# Mutating a minibinder against a tRNAHis guanylyltransferase

The target was a tRNAHis guanylyltransferase catalytic domain-containing protein.

Target sequence: MADGLAERMKLYEGAESGRRLMPRLPALARLDGRAFHAFVRGLARPFDQRLSDLMIDTLAALVRETNATVGYTQSDEFTLAWVPFGAGTQVFFDGRIQKMTSALAALCSVHFHRRLPAFLPADYTDRVPTFDCRVWNVPTFDEAANVFVWRELDAKKNSISMAARAYYDHATVHGRTGAELQELLFREGVNWNSYPACFKRGTYSRRRAVRRPFTADERDALPAKHQAHRTPDLVIERSEVAVFNLPPLSKLENRAGVLFRGEEPVLKRGTATVPPEHE

Starting minibinder: DDDDDDDDDEEIEKLKKKIIKLAKKLIGGNPEQKKYLIEIVSDDFSLKDAIESVSRLKIFLKIMAKR

Predicted structure:
Amino acid sequence: MADGLAERMKLYEGAESGRRLMPRLPALARLDGRAFHAFVRGLARPFDQRLSDLMIDTLAALVRETNATVGYTQSDEFTLAWVPFGAGTQVFFDGRIQKMTSALAALCSVHFHRRLPAFLPADYTDRVPTFDCRVWNVPTFDEAANVFVWRELDAKKNSISMAARAYYDHATVHGRTGAELQELLFREGVNWNSYPACFKRGTYSRRRAVRRPFTADERDALPAKHQAHRTPDLVIERSEVAVFNLPPLSKLENRAGVLFRGEEPVLKRGTATVPPEHE
Amino acid sequence: DDDDDDDDDEEIEKLKKKIIKLAKKLIGGNPEQKKYLIEIVSDDFSLKDAIESVSRLKIFLKIMAKR
């Protein structure tokens, strides 16, 4: 084989960076906050809604920028999925693992930091939290939904622990089950189920079809000949990125449909009353 | 020389057939996913991507068998 410099250098580069996710399988990304324990020092306990709102706003930006089928955030992490339903689904950077991880981590960190001053006090802008990223395939739509079940259950476990740590020291909380921690919380007059869904389970985002009139700002940006200038209540269908909360995924009959196709939640037969959702 | 490229294309096509066989074992009763997955025969794969896809699907079969 001819051994030109450029060809040889590309072979070395490709040996470590050439891996690609398999097309036509679901693709997942998880972004975890780095140095967040130091970053969140001084925020409200057991959670600070301002940080939650910053994470949720960053999530919507990520879904918009990456065209993820669905996105999710809880605590200091994000999960995105590209679930193929046909030829129109594009995996970010054609599934090239090294490019996806580096670009997603950078994109997430930049969007988080640009938004930070709108949500948190100025002292927090001097701190430099970032996000890492990992990407992978799963074999089926049901396994892709199970990734979100997995992260949602982690949110439940962690939020119970965080709530308990607002009242009890480490020695008391360490090693206890979620049920034991909820019993301790009950003794303090705290019902974990009363916390907002964004803390208990996390928050979701996806593009959805929306039918509504143009806003004044939207109408003003349209070409002068556009019919919206003459028909101010004109309703058209458009695509928007929405954020929303869900009932516990583990209690849903149709969780893959809810997550990936925007179906209405259907509770499993015999499931107890779903706790009220909080905004 | 020129034969190397032709050999890769033939091996890639063999690997695509194996990919479909393995993937069918992994997807349970979802006809939409099966239909979409079979279209992988039209995708461009490097030899490396095809080999890695087979390896990935074998790992998935082991994981699913533990369920």

All structures and binding effects here were computed, not observed in experiments.

## L26H

My read on L26H: probably a large loss in predicted affinity. Leu26, in the binder's first helix, had packed against target Pro139, and the histidine candidate could not be placed on the target with confidence. A polar ring presumably suited that nonpolar contact poorly. The starting design remained the template.

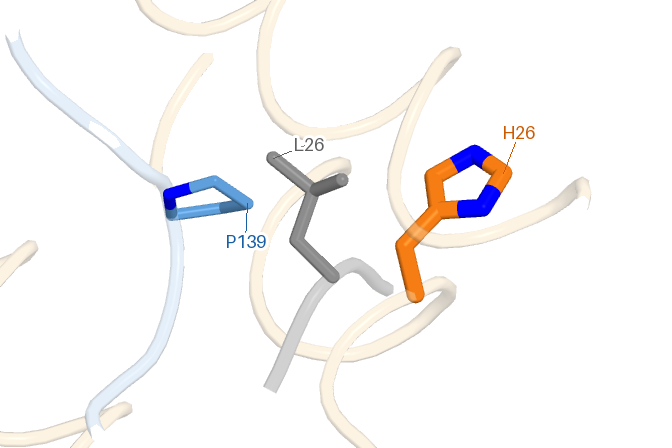
L26H beside target Pro139, overlaid on the earlier pose, with the old side chain gray, the new one orange and target residues blue. Each close-up shows one of several predicted models, with close polar atoms joined by dashes; some don't hold up in repeat predictions, and the text doesn't count them.

## L57M

A note on L57M: predicted binding stayed roughly level. Methionine lay against target Met22 from the binder's third helix, as leucine had, suggesting that either sizeable hydrophobic side chain could serve. The template kept Leu57.

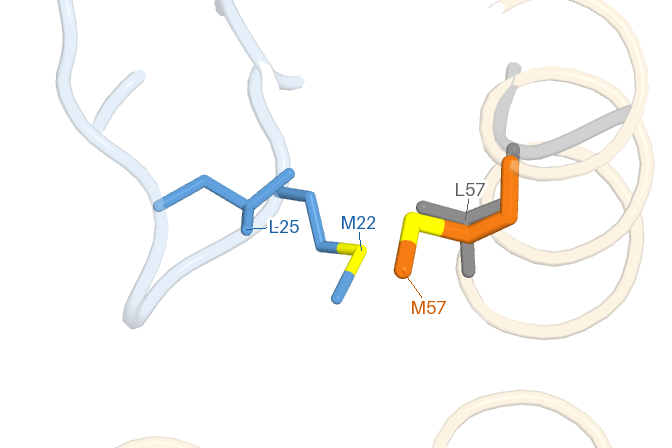
L57M with target Met22 and Leu25.

## D44V

With D44V, the binder's predicted hold on the target tightened. Asp44, in a binder loop, had only grazed target Arg20, and valine made no lasting contact, so any benefit was probably indirect. Elsewhere, binder Tyr36 gained packing and a backbone hydrogen bond at target Ala87, while binder Asp43 lost its salt bridge to target Arg24. This candidate became the template.

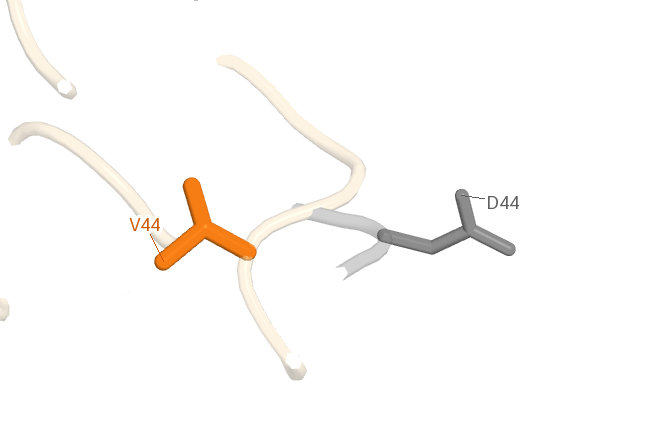
D44V, with the old binder overlaid on the new pose and no target residue near enough to draw.

## Q33L

Q33L was worth a look because it sharply impaired predicted binding. From a binder loop, Gln33 had hydrogen-bonded to the target backbone at Pro139 and Phe141. Leucine preserved the packing on target Thr140 and Phe141 but lacked the amide for those bonds, the likely cause of the loss.

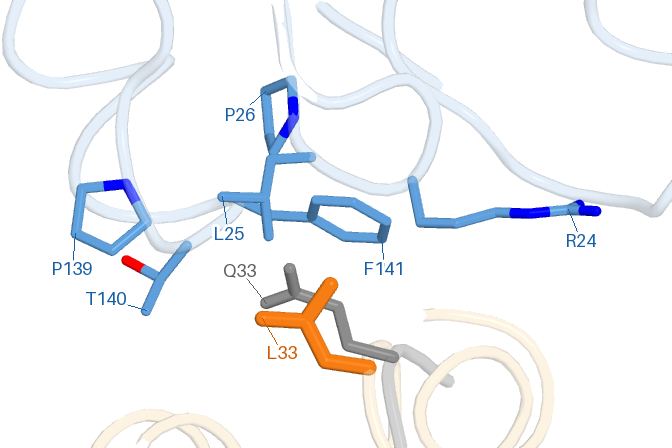
Q33L with target Pro139, Thr140, Phe141 and the Arg24–Pro26 stretch.

## S53W

For S53W, the predicted call was greatly reduced binding. Ser53, in the binder's third helix, had scarcely reached target Met22, whereas tryptophan covered Met22, Pro23 and Leu25. However, binder Gln33 lost its hydrogen bond to target Pro139. The bulky ring may have nudged the binder out of position.

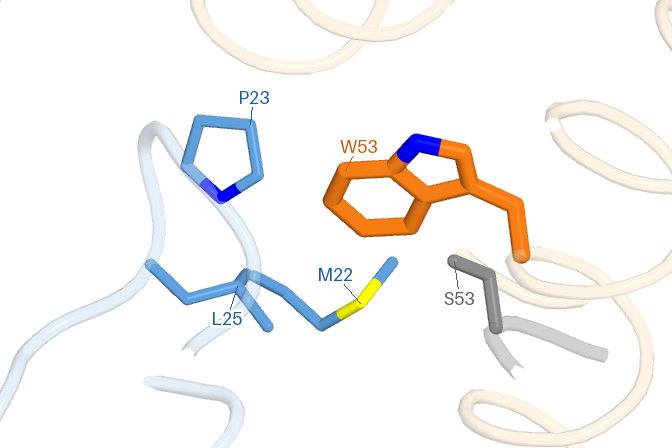
S53W with target Met22, Pro23 and Leu25.

## L57A

I read L57A as a loss in computed affinity. Alanine gave up the contact that leucine had made with target Met22. Since methionine had been tolerated, this binder position seemed to need hydrophobic reach more than one exact shape.

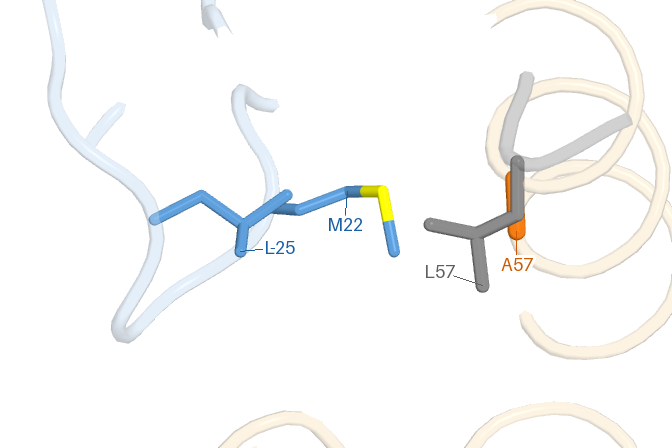
L57A with target Met22 and Leu25.

## E32D

On E32D, predicted binding went down. Binder loop residue Glu32 had packed against target Phe85 and Phe141. The shorter aspartate kept Phe141 and formed a salt bridge with target Arg261, but left Phe85. The ion pair apparently did not make up for the shortening.

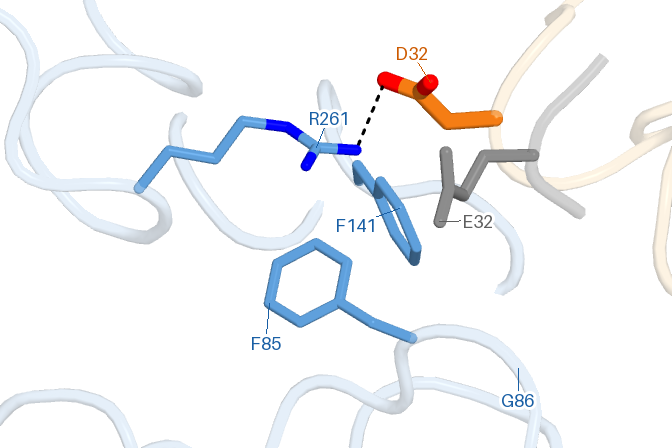
E32D with target Phe85, Gly86, Phe141 and Arg261.

## F60S

With F60S, the modelled grip loosened. Phe60, in the binder's third helix, had spanned target Leu25, Asn137 and Pro139, while serine reached only Pro139. A small polar side chain probably left too much of this surface uncovered.

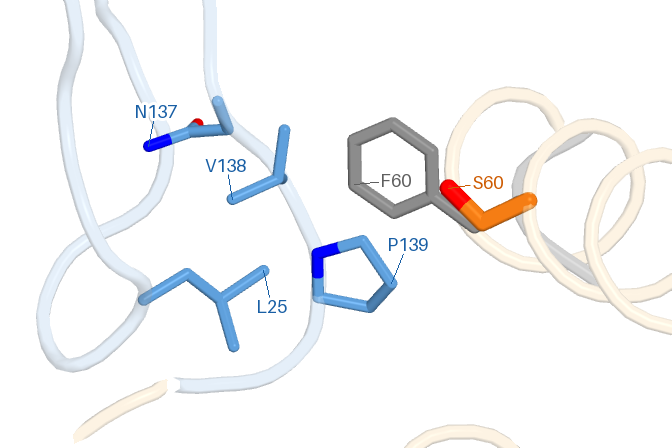
F60S with target Leu25, Asn137, Val138 and Pro139.

## I40L

I40L deserved a look, as it severely weakened predicted binding. Ile40, in the binder's second helix, had rested lightly along target Met22 through Leu25. Leucine packed against Arg24 and Leu25, while binder Tyr36 shifted from target Arg24 and Ala87 to Phe85. The two side chains are isomers, so shape was the likely issue.

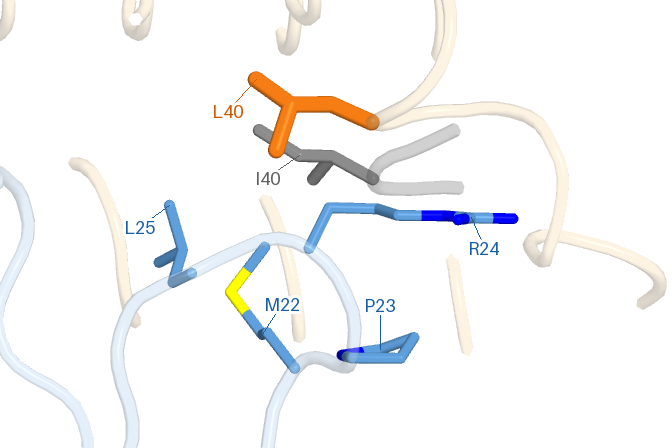
I40L with target Met22, Pro23, Arg24 and Leu25.

## E39I

The prediction for E39I was much weaker binding. Glu39, in the binder's second helix, had both packed against target Arg24 and formed a salt bridge with it. Isoleucine kept only the packing, suggesting that the negative charge mattered.

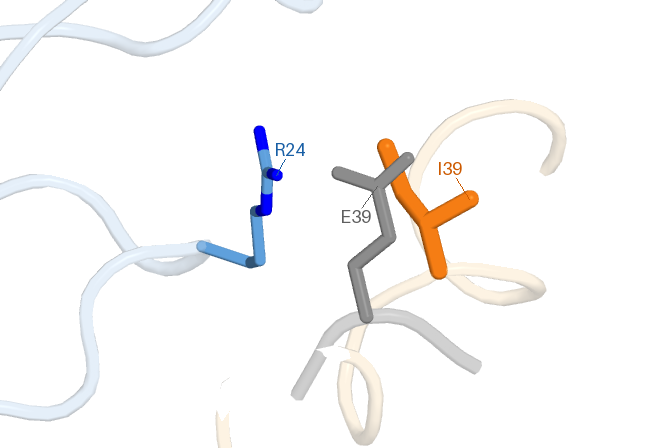
E39I with target Arg24.

## Y36R

My reading of Y36R: a steep drop in expected affinity. Tyr36, in the binder's second helix, had lain against target Arg24, Gly86 and Ala87. Arginine instead touched target Phe141 and hydrogen-bonded to the Arg24 backbone, while binder Gln33 lost both its bonds to the target backbone. The long, charged side chain may have displaced that anchor.

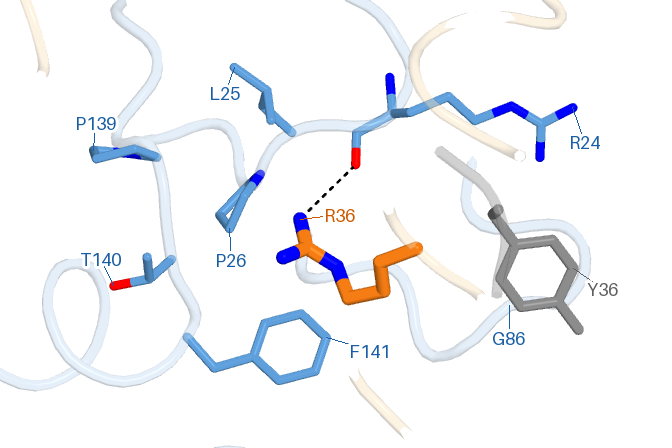
Y36R with target Arg24, Gly86 and the Pro139–Phe141 stretch.

## R67H

As for R67H, predicted binding fell. Arg67, the binder's last residue, had just brushed target Glu143, and histidine made no steady contact. A weaker charge attraction may have contributed, though so faint a contact explained little.

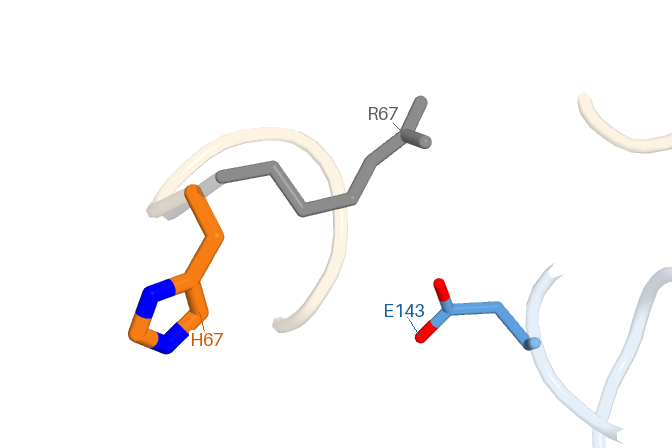
R67H with target Glu143.

## Y36N

With Y36N, the computed hold on the target grew firmer. Asparagine kept tyrosine's packing on target Arg24, left Gly86 and moved the backbone hydrogen bond from Ala87 to Pro84. Binder Ile40 settled onto target Met22 and Leu25, and binder Ser42 hydrogen-bonded to target Arg24. A compact, neutral amide perhaps let the helix sit better than tyrosine or arginine had. This candidate, still carrying D44V, became the template.

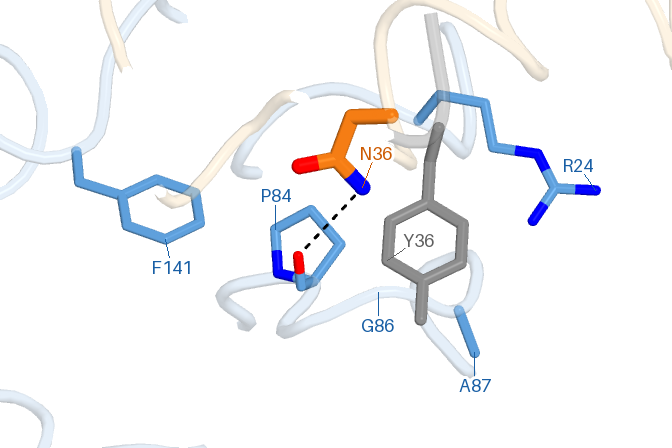
Y36N with target Arg24, Pro84, Gly86, Ala87 and Phe141.

## N30S

N30S merited a look because it badly impaired modelled binding. Binder loop residue Asn30 had only skimmed target Thr140, and serine made no stable contact. Farther away, binder Asp43 and Asp49 lost their bonds to target Arg20. The local contact could not explain so large an effect, but asparagine may have been shaping the loop.

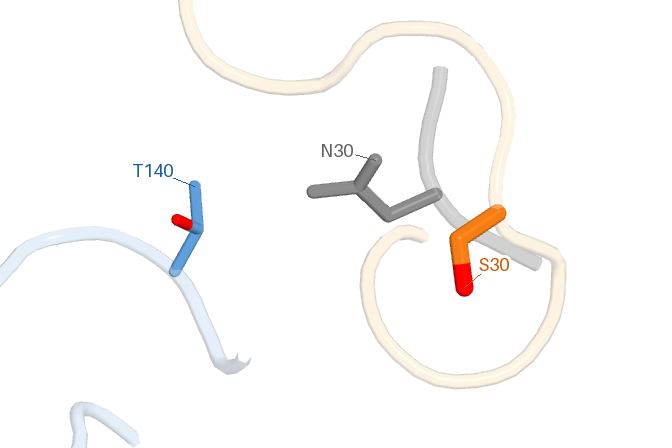
N30S with target Thr140.

## I40M

For I40M, the computed verdict was strongly reduced binding. Methionine kept isoleucine's contacts with target Met22 and Leu25 and added Arg24, but binder Asn36 and Ser42 both lost touch with that arginine. Like leucine, it may have fitted worse than a side chain branched close to the backbone.

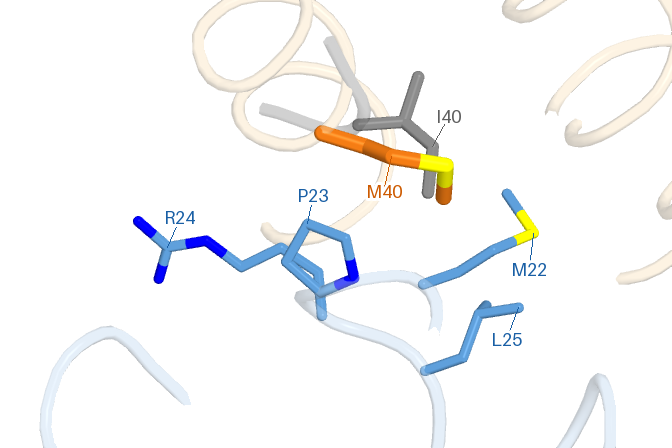
I40M with target Met22, Pro23, Arg24 and Leu25.

## K48T

My take on K48T: a predicted loss in affinity. Lys48, in the binder's third helix, had packed against target Gly18, and threonine seemed too short to do so. Binder Asp43 also lost its backbone hydrogen bond to target Arg20, and a new salt bridge between binder Glu52 and target Arg19 apparently did not compensate.

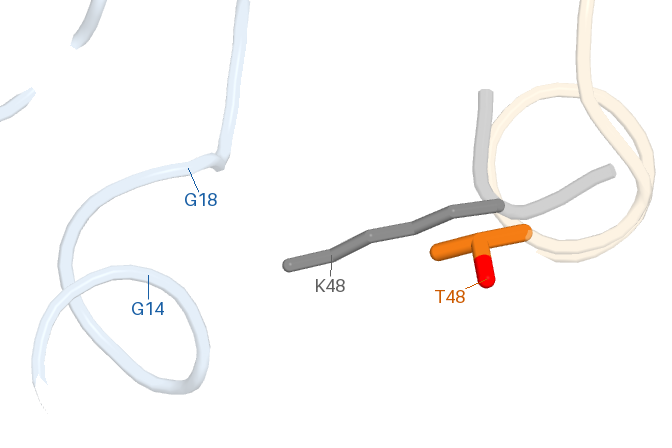
K48T with target Gly14 and Gly18.

## The final design

The best design overall carried D44V and Y36N. It had a confidently modelled interface and was predicted to bind better than the starting design.

Final sequence: DDDDDDDDDEEIEKLKKKIIKLAKKLIGGNPEQKKNLIEIVSDVFSLKDAIESVSRLKIFLKIMAKR

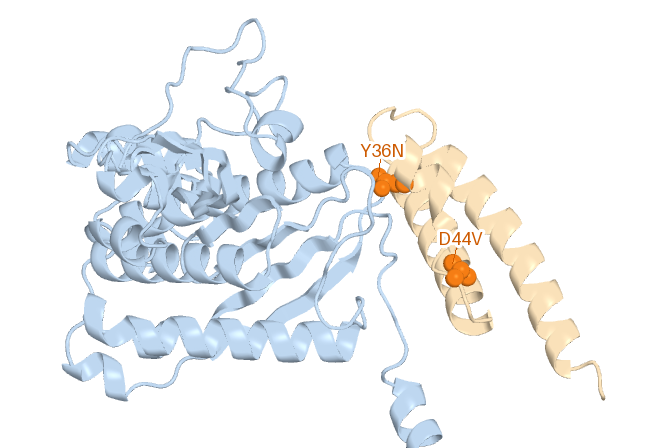
The final complex, with the target pale blue, the binder pale orange and the mutated side chains as orange spheres.

## What this target wants from a binder

The predictions favored hydrophobic cover over target Met22, Leu25 and Pro139. On the binder, that meant leucine at 26, isoleucine specifically at 40, leucine or methionine at 57 and phenylalanine at 60.

They also favored well-placed polar groups: binder Gln33 for the target backbone at Pro139 and Phe141, binder Glu39 for target Arg24, and a small amide at binder position 36 for the backbone of target Pro84. Binder Asp43 and Asp49 paired with target Arg24 and Arg20 in the final model, though neither was mutated. At the binder's margins, the models preferred Val44 and retaining Asn30, Glu32, Lys48 and Arg67.

The changes to avoid in the binder, by these predictions, were tryptophan at 53, arginine at 36, shrinking the hydrophobic side chains, and replacing Gln33 or Glu39 with nonpolar residues. Extra contact alone was a poor guide: S53W and I40M both touched more of the target, yet were predicted to bind far more weakly.